A helical minibinder against an LprI domain from Fluviispira

The surface covered by the binder was largely helical, a stretch of aromatic and aliphatic side chains bordered by charged and polar ones, on the lysozyme inhibitor LprI N-terminal domain-containing protein from Fluviispira. The structures and binding effects described here are a prediction model's presumably reasonable guesses, and none was measured.

Target: MIKLIKMAIVITPILFVTNSFSQEMSMTERNQIEQDCNASNQRNMEILRAYGNRTVSAETLLQKCINSRIEISIFNSYNTIENTQELYSYTVSALENKLAELQNINTPESILEYKCLEKQKFAIEFATLANESFLKRALITANNLLRFNCDK

Starting binder: MTDLEELKELIKKLEKLEEKLKKEEITADDLDEFRDTFLDAERVVVIMHRRGADPKIIKEHVDILEDIADSFAPFEDYLF

Co-folded model of the target and the binder:
């Protein structure tokens, strides 16, 4: 698993835009997420200045980092299934039900959502062949996709 | 093309992106390509497993994909 997170002392005023759920996070947890994401964003923006046909703004990348880590915290706040195998069974069942529903709608939006969720279902199955850390992360991602939709 | 041949092709693409990362030439488009290619590789491994591929072959390629993912650790929050 990844050990390359570097500690950095960066003081940057960052506007933190999340749903109302973020109000329940501790100040310490919010500060740590912002600090870690500021460090990551500095490094990522240095790399991304090498230019393809597309530019990602520093603010967009920072918000993706913050939102991703908040989503993990949010999942932990509502999830009651501590057993990973039970969470797996619940999550796969929910995905299969949603995929079946989407397949009957056949709109541009439902087709995109179907493809997104189907890829995540494969990611979960791959994670069972890999390790428990991969599996736990894949299950968190899947539950958030089900709760917040793939493109939102 | 066999599943294994498709997987090896996908891994070659991931390895090219890993080379760009090591040279600090990686771009936002490259990170998007990495995410999509990695998801496709995961899918092919799952299909191979469902079709009864040799467990040693499955393990070998799971390990390769894990090692490649470790190389992209700095972008974990962007990619995964």
């Amino acid at each position: 698993m990844i050990k390359l997170i570097k500690m950095a002392i960066v003081i940057t005023p960052i506007l933190f835009v999340t749903n109302s759920f973020s109000q329940e996070m501790s100040m310490t947890e919010r500060n740590q997420i912002e600090q870690d994401c500021n460090a990551s964003n500095q490094r990522n923006m240095e790399i991304l200045r090498a230019y393809g046909n597309r530019t990602v703004s520093a603010e967009t990348l920072l918000q993706k980092c913050i939102n991703s880590r908040i989503e993990i915290s949010i999942f932990n706040s509502y999830n009651t299934i501590e057993n990973t195998q039970e969470l797996y069974s619940y999550t796969v069942s929910a995905l299969e039900n949603k995929l079946a529903e989407l397949q009957n709608i056949n709109t541009p939006e439902s087709i995109l959502e179907y493809k997104c969720l189907e890829k995540q279902k494969f990611a979960i199955e791959f994670a069972t062949l890999a390790n428990e850390s991969f599996l736990k992360r894949a299950l968190i991602t899947a539950n958030n996709l089900l709760r917040f939709n793939c493109d939102k | 093309m066999t599943d294994l041949e498709e997987l090896k092709e996908l891994i070659k693409k991931l390895e090219k992106l890993e080379e760009k990362l090591k040279k600090e030439e990686i771009t936002a488009d490259d990170l998007d390509e990495f995410r999509d290619t990695f998801l496709d590789a995961e899918r092919v491994v799952v299909i191979m497993h469902r079709r009864g591929a040799d467990p040693k072959i499955i393990k070998e390629h799971v390990d390769i994909l894990e090692d490649i993912a470790d190389s992209f650790a700095p972008f974990e929050d962007y990619l995964f």

In the starting complex, the 80-residue binder laid its second and third helices against the target's Phe122 to Phe134. Its loops reached further afield, to target residues between Asn44 and Arg69. This was the best design so far when the substitutions began.

1. The first candidate, D40E with R43Y and L65A, was far inferior by the score. The binder's Asp40 had only grazed target Lys119, while Arg43 had rested on target Phe122 and Leu65 on target Phe126. Afterwards the model could not place the binder with confidence. Trimming leucine to alanine may have left a cavity, but any of the three substitutions could have been responsible.

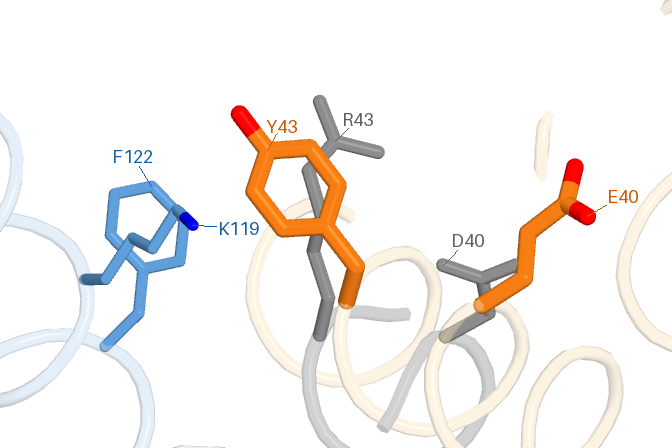
R43Y and D40E near target Lys119 and Phe122, with old side chains gray, new ones orange and target residues blue. In every panel, a dashed line is a polar contact in that particular model; only those that persist from model to model count as bonds in the text.

2. E66R was predicted to diminish binding. On the binder's third helix, Glu66 had lain against target Ala130 and Phe134 and hydrogen-bonded to target Asn131. Arginine kept only Ala130, suggesting that its long, positively charged side chain fitted poorly. The binder also moved, separating its Asp29 from target Arg54 and its Phe75 from target Asn44 and Ile47.

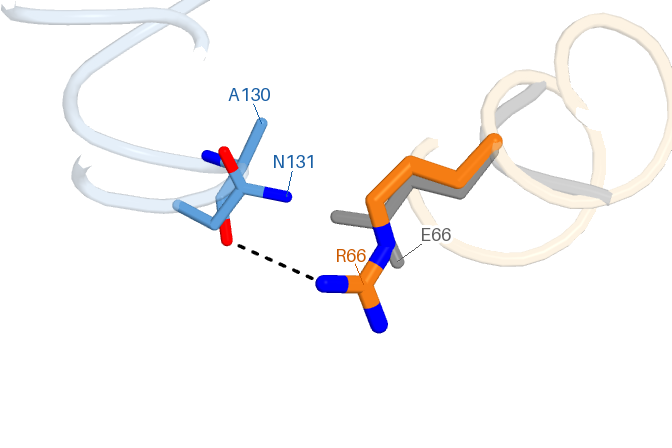
E66R with target Ala130 and Asn131, the old binder overlaid on the new pose.

3. With D40P, E42L and E66Q, the binder was much less likely to bind, by the model. Pro40 found no lasting partner, Leu42 kept target Phe126 but lost Ala123, and Gln66 retained only target Ala130. The binder shifted, and its Asp29 and Tyr78 left target Arg54 and Lys64, respectively. Proline lacks the backbone hydrogen-bond donor a helix needs, making it a plausible but unproven culprit.

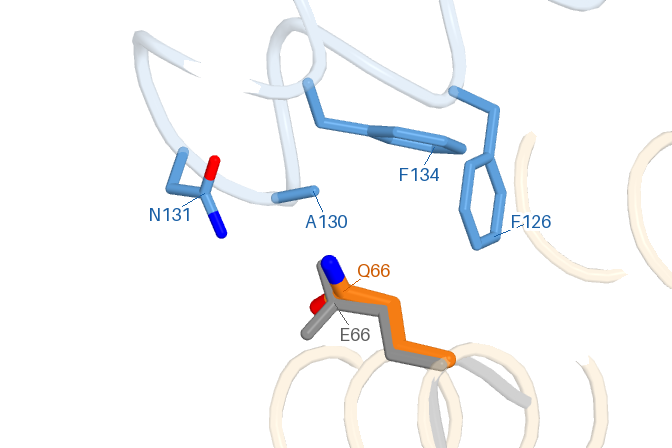
E66Q with target Phe126, Ala130, Asn131 and Phe134, the old binder overlaid on the new pose.

4. R43W was predicted to boost binding. Arg43, on the binder's second helix, had touched only target Phe122, whereas tryptophan spread across Glu118, Lys119 and Phe122. Its broad ring probably covered the nonpolar stems of the charged residues as well as the phenylalanine. Binder Asp40 gained a salt bridge to target Lys119, although binder Asp29 left target Arg54. This became the best design so far.

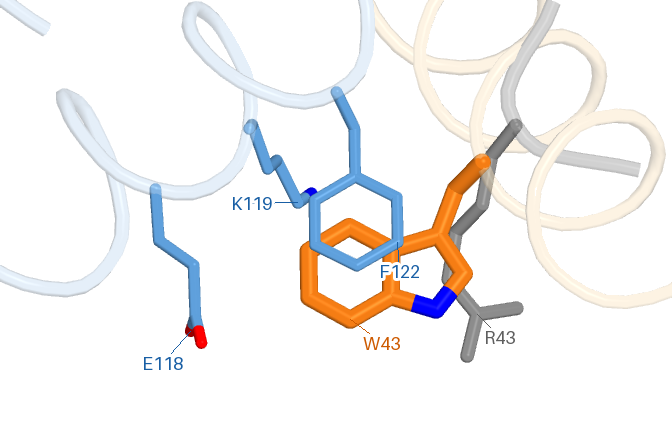
R43W beside target Glu118, Lys119 and Phe122.

5. The candidate carrying L39Y, W43R and E66M was superior by the score. Binder Leu39 had merely brushed target Lys119, Gln120 and Ala123; tyrosine settled against them and hydrogen-bonded to Gln120. Met66 gave up the bond to target Asn131 but added Phe126 to its contacts with Ala130 and Phe134, and binder Phe80 also reached Phe134. The restored Arg43 touched only target Phe122, while the binder lost its Asp40 salt bridge and its Ile47 contact with Phe122. Credit could not be divided from this comparison alone. The new best design so far carried Tyr39 and Met66 forward, without Trp43.

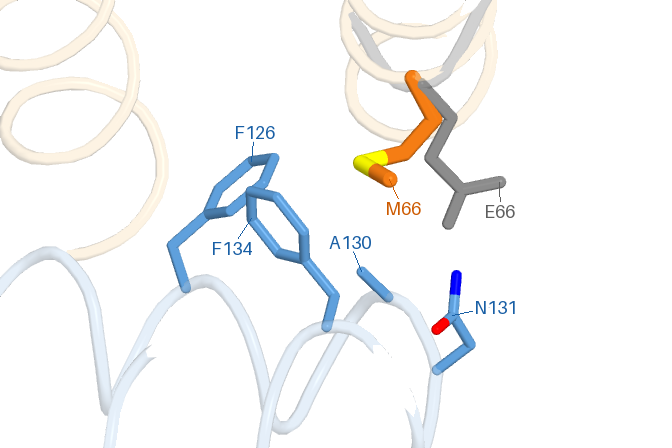
E66M with target Phe126, Ala130, Asn131 and Phe134, the old binder overlaid on the new pose.

6. The reversion M66E was predicted to be harmful. Glutamate recovered the hydrogen bond to target Asn131 and kept Ala130, but let go of Phe126 and Phe134; binder Phe80 left Phe134 too. This isolated a contribution from Met66 and suggested that flexible, nonpolar packing between the target's rings was worth more than the hydrogen bond.

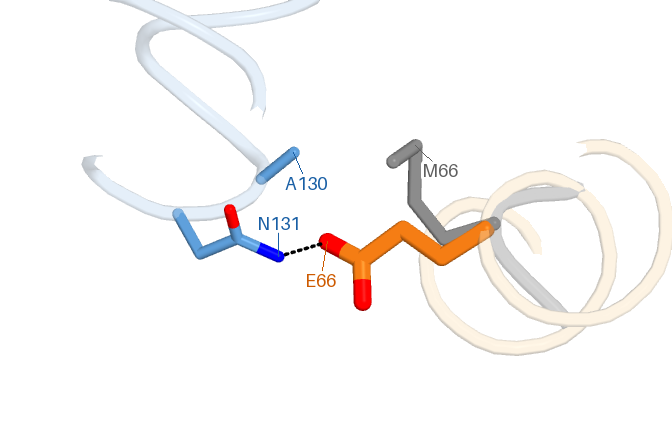
M66E with target Ala130 and Asn131, the old binder overlaid on the new pose.

7. E24M made binding less likely, by the model. Glu24, in the loop after the binder's first helix, had no persistent partner, and methionine came to rest on target Tyr51. The contacts did not explain why the prediction fell.

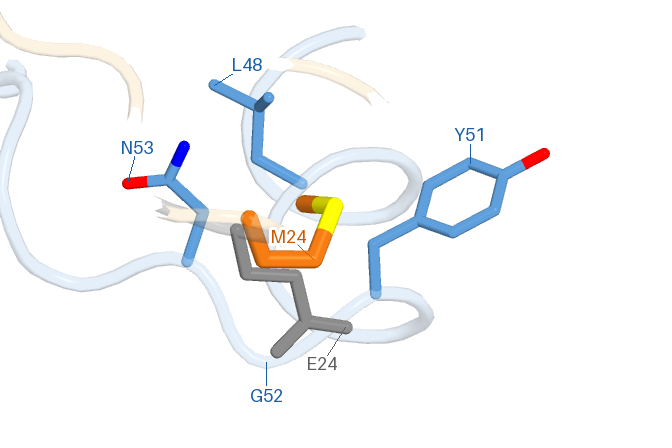
E24M near target Leu48, Tyr51, Gly52 and Asn53, the old binder overlaid on the new pose.

8. H49Y was predicted to be harmless but brought no advantage. Histidine and tyrosine both leaned on target Leu129 from the binder's second helix, so either flat ring apparently served. The binder kept His49.

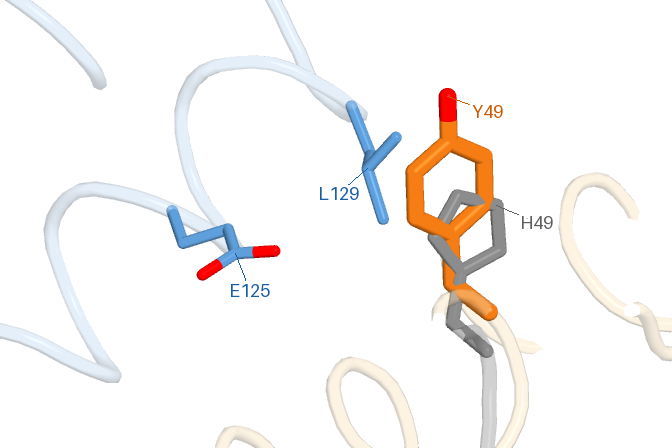
H49Y beside target Glu125 and Leu129.

9. E42R left the score essentially unchanged and was not kept. Arginine held on to target Phe126 but lost Ala123, and binder Tyr39 lost both Ala123 and its bond to target Gln120. Near the binder's C-terminus, Pro74 met target Asn44, Asp77 formed a salt bridge with target Lys64, and Phe80 traded its backbone hydrogen bond to target Thr141 for contact with Ala138. These gains may have offset the losses. Tolerance of a charge reversal suggested that the acid at position 42 was dispensable.

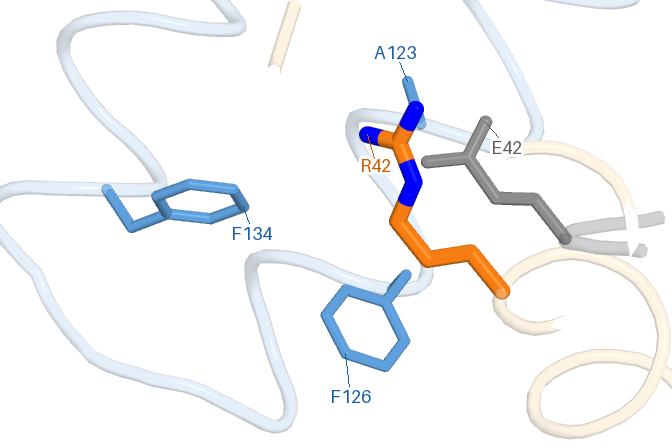
E42R among target Ala123, Phe126 and Phe134.

10. M66F was predicted to diminish binding greatly. Where methionine had spanned target Phe126, Ala130 and Phe134, phenylalanine touched only Phe134. The binder slid, bringing its Ile26 onto target Tyr51 and taking its Phe80 away from target Phe134 and Thr141. Being hydrophobic was evidently insufficient: a rigid ring probably could not follow a surface to which methionine could bend.

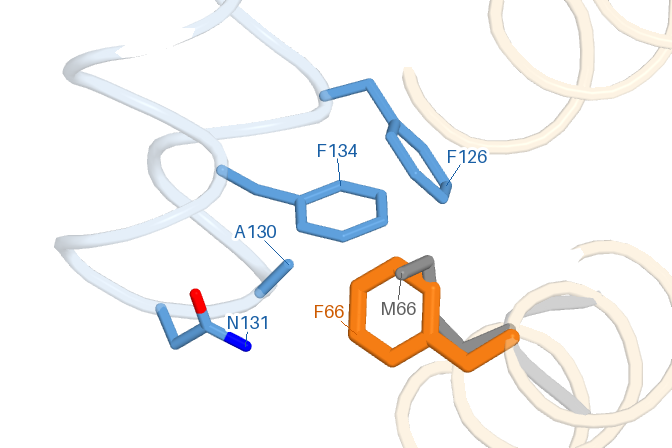
M66F with target Phe126, Ala130, Asn131 and Phe134, the old binder overlaid on the new pose.

11. Together, E42F, F75Y and F80S gave a far inferior score. Phe42 added target Phe134 to its predecessor's partners, Ala123 and Phe126, and Tyr75 found target Ile47 from a previously unengaged loop position. Ser80 abandoned target Phe134 and Thr141 for a backbone hydrogen bond to Lys64. In the altered pose, binder Asp77 bonded to target Ser40, but binder Tyr39 lost target Ala123 and its bond to Gln120. The new contacts seemed to reflect a less favorable seating, attributable to no single substitution.

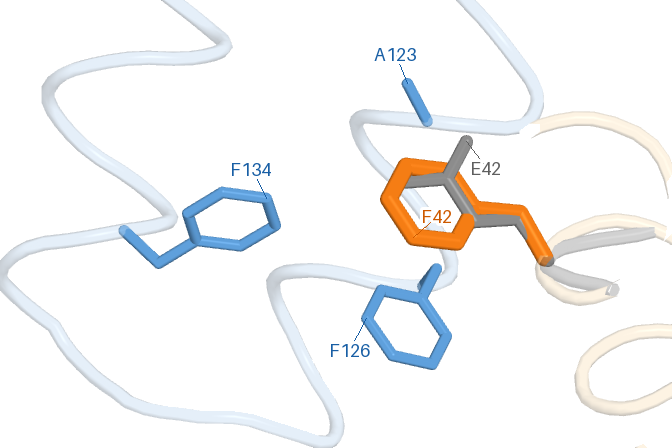
E42F with target Ala123, Phe126 and Phe134, the old binder overlaid on the new pose.

12. V45I was predicted to be harmful. Both side chains sat on target Phe126 from the binder's second helix, and binder Ala28 gained a contact with target Val56. The extra carbon may have crowded the site, although the contacts themselves offered no explanation.

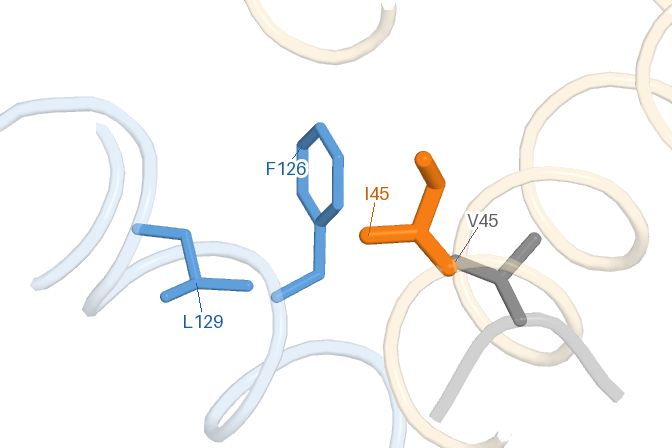
V45I beside target Phe126 and Leu129.

13. A candidate with V45Y, F75W and D77E was less likely to bind, by the model. Tyr45 extended from target Phe126 to Leu129, and Trp75 picked up target Asn44. Binder Asp77 had skimmed target Lys64, Cys65, Ser68 and Arg137; glutamate pressed against Cys65, Ser68 and Arg69, forming a salt bridge with the last. Meanwhile, binder Val62 lost target Leu129, and binder Phe80 lost target Phe134 and Thr141. Tyr45 may have displaced Val62, but its effect was not isolated.

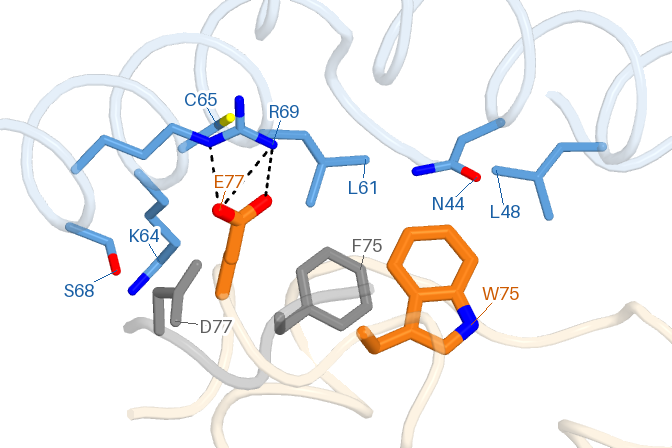
D77E and F75W near target Asn44, Lys64, Cys65, Ser68 and Arg69.

14. The combination of P74Y, E76Q and L79Q was predicted to be neutral and was set aside. None of these positions in the binder's tail held the target consistently, before or after. The binder moved, its Tyr78 meeting target Asn44 and its Phe80 releasing target Phe134 and Thr141, which suggested that the tail had comparably good arrangements available.

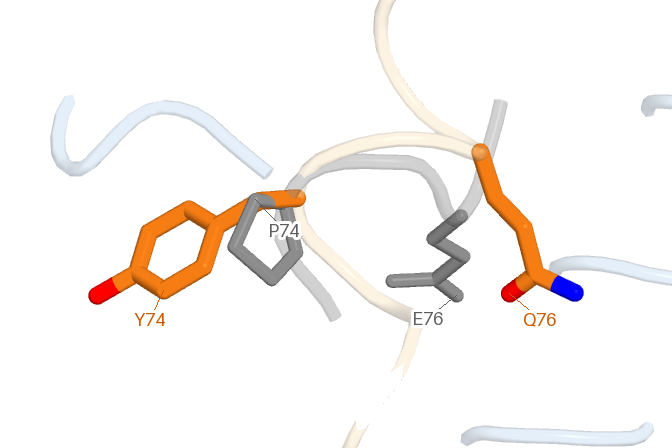
P74Y and E76Q, the old binder overlaid on the new pose, with no target residue near enough to show.

15. By the model, F38Q with E42S and P74V made binding much less likely. Binder Phe38 had lain on target Phe134, which glutamine failed to hold. Ser42 kept target Phe126 but not Ala123, and the previously free position 74 reached target Ile47 as valine. As the binder shifted, its Leu21 met target Tyr51, its Tyr39 lost target Ala123 and the Gln120 bond, and its Phe80 lost the bond to target Thr141. Removing an aromatic partner of Phe134 was a likely cost, though never tested alone.

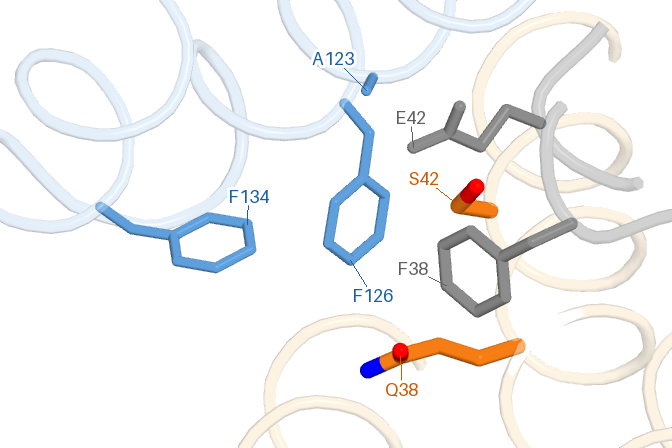
E42S and F38Q near target Ala123, Phe126 and Phe134.

16. L31N made no appreciable difference to the score and was not adopted. Neither side chain engaged the target from this spot on the binder's second helix. The pose changed nonetheless, and binder Phe80 again parted from target Phe134 and Thr141, implying that those contacts mattered little.

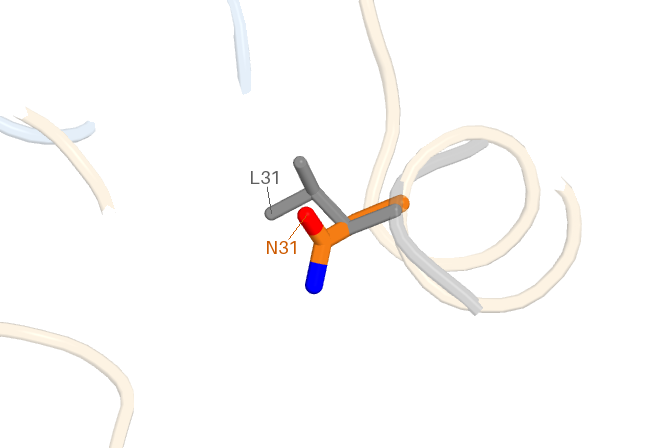
L31N, the old binder overlaid on the new pose, with no target residue near enough to show.

17. L21Q, E24G and K56A were predicted to be harmless as a group, with no gain to carry forward. Binder positions 21 and 56, on the first and third helices, stayed clear of the target. Gly24 made a backbone hydrogen bond to target Asn53 that glutamate had not, but such a peripheral bond may have been little better than one to water.

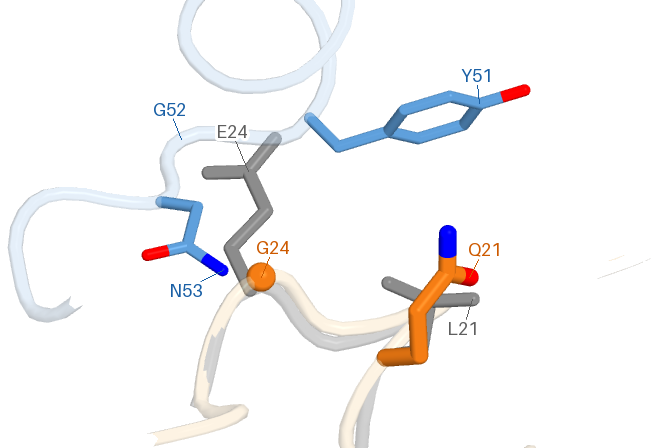
E24G and L21Q with target Tyr51, Gly52 and Asn53, the old binder overlaid on the new pose.

18. Combining E24D, V45A and H49W was predicted to diminish binding. Unlike the unattached glutamate, Asp24 formed hydrogen bonds with target Tyr51, including through the backbone. Ala45 stayed on target Phe126 and Trp49 on target Leu129. Binder Phe38 gained Phe126, but binder Tyr39 lost target Ala123 and its bond to Gln120. Resizing side chains along the second helix may have disturbed its fit, though the individual effects could not be separated.

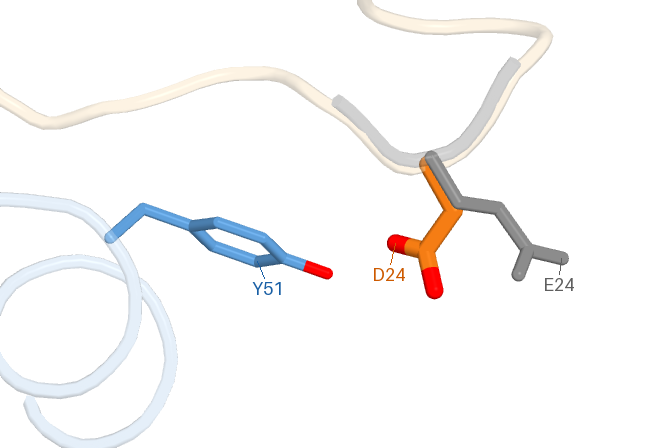
E24D beside target Tyr51, the old binder overlaid on the new pose.

19. V45N scored about level with the best design so far and was not retained. Asparagine lay on target Phe126 as valine had, and binder Ala28 reached target Val56. Since isoleucine had made the same contacts and fared worse, size or shape may have mattered more here than hydrophobicity.

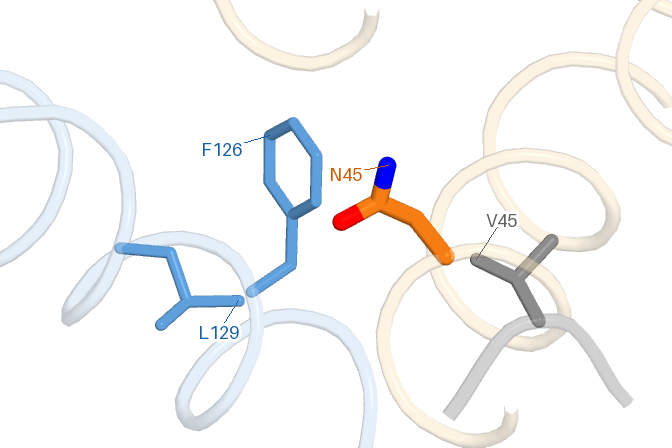
V45N beside target Phe126 and Leu129.

The best design overall was candidate 5, which differed from the start only by L39Y and E66M. It was far superior to the starting binder by the score, and its interface was predicted with confidence.

Final binder: MTDLEELKELIKKLEKLEEKLKKEEITADDLDEFRDTFYDAERVVVIMHRRGADPKIIKEHVDILMDIADSFAPFEDYLF

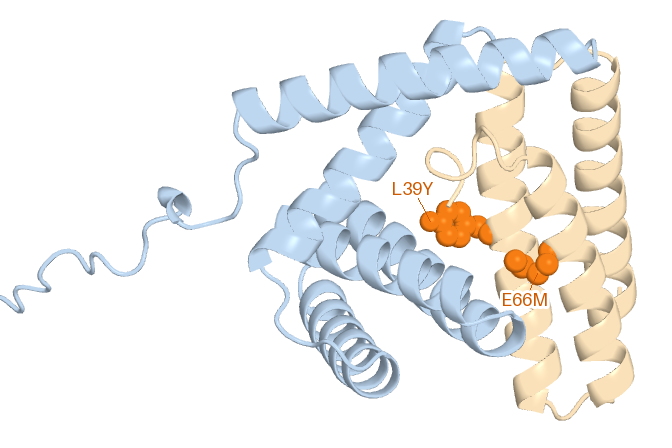
The final complex, with the target pale blue, the binder pale orange and the side chains changed from the start as orange spheres.

The predictions favored close nonpolar packing over target Phe122, Phe126, Leu129, Ala130 and Phe134. The clearest preference was at binder position 66, where flexible methionine beat both glutamate and rigid phenylalanine; arginine had earlier fallen short of glutamate. Around it, the binder's aliphatic Val46, Val62 and Leu65 covered target Phe126, and its aromatic Phe38 met target Phe134. At the margins, binder Arg50 formed a salt bridge with target Glu125, and binder Tyr39 combined packing with a hydrogen bond to target Gln120. The support for these surrounding residues came from the modelled contacts, since none was tested alone.

Other binder positions allowed more choice. Position 45 favored a compact side chain, valine or asparagine, over isoleucine. Position 49 accepted histidine or tyrosine, and position 42 a long side chain of either charge. At position 43, tryptophan was predicted to help the starting binder but was never tried alongside Tyr39 and Met66. In the tail, binder Tyr78 held target Lys64, while the contacts of binder Phe80 appeared expendable. The predictions argued against a bulky ring at position 66 and, less directly, against proline within the second helix or trimming Phe38 and Leu65. They gave no reward for added loop contacts, least of all when the helices lost their fit to the target's aromatic patch.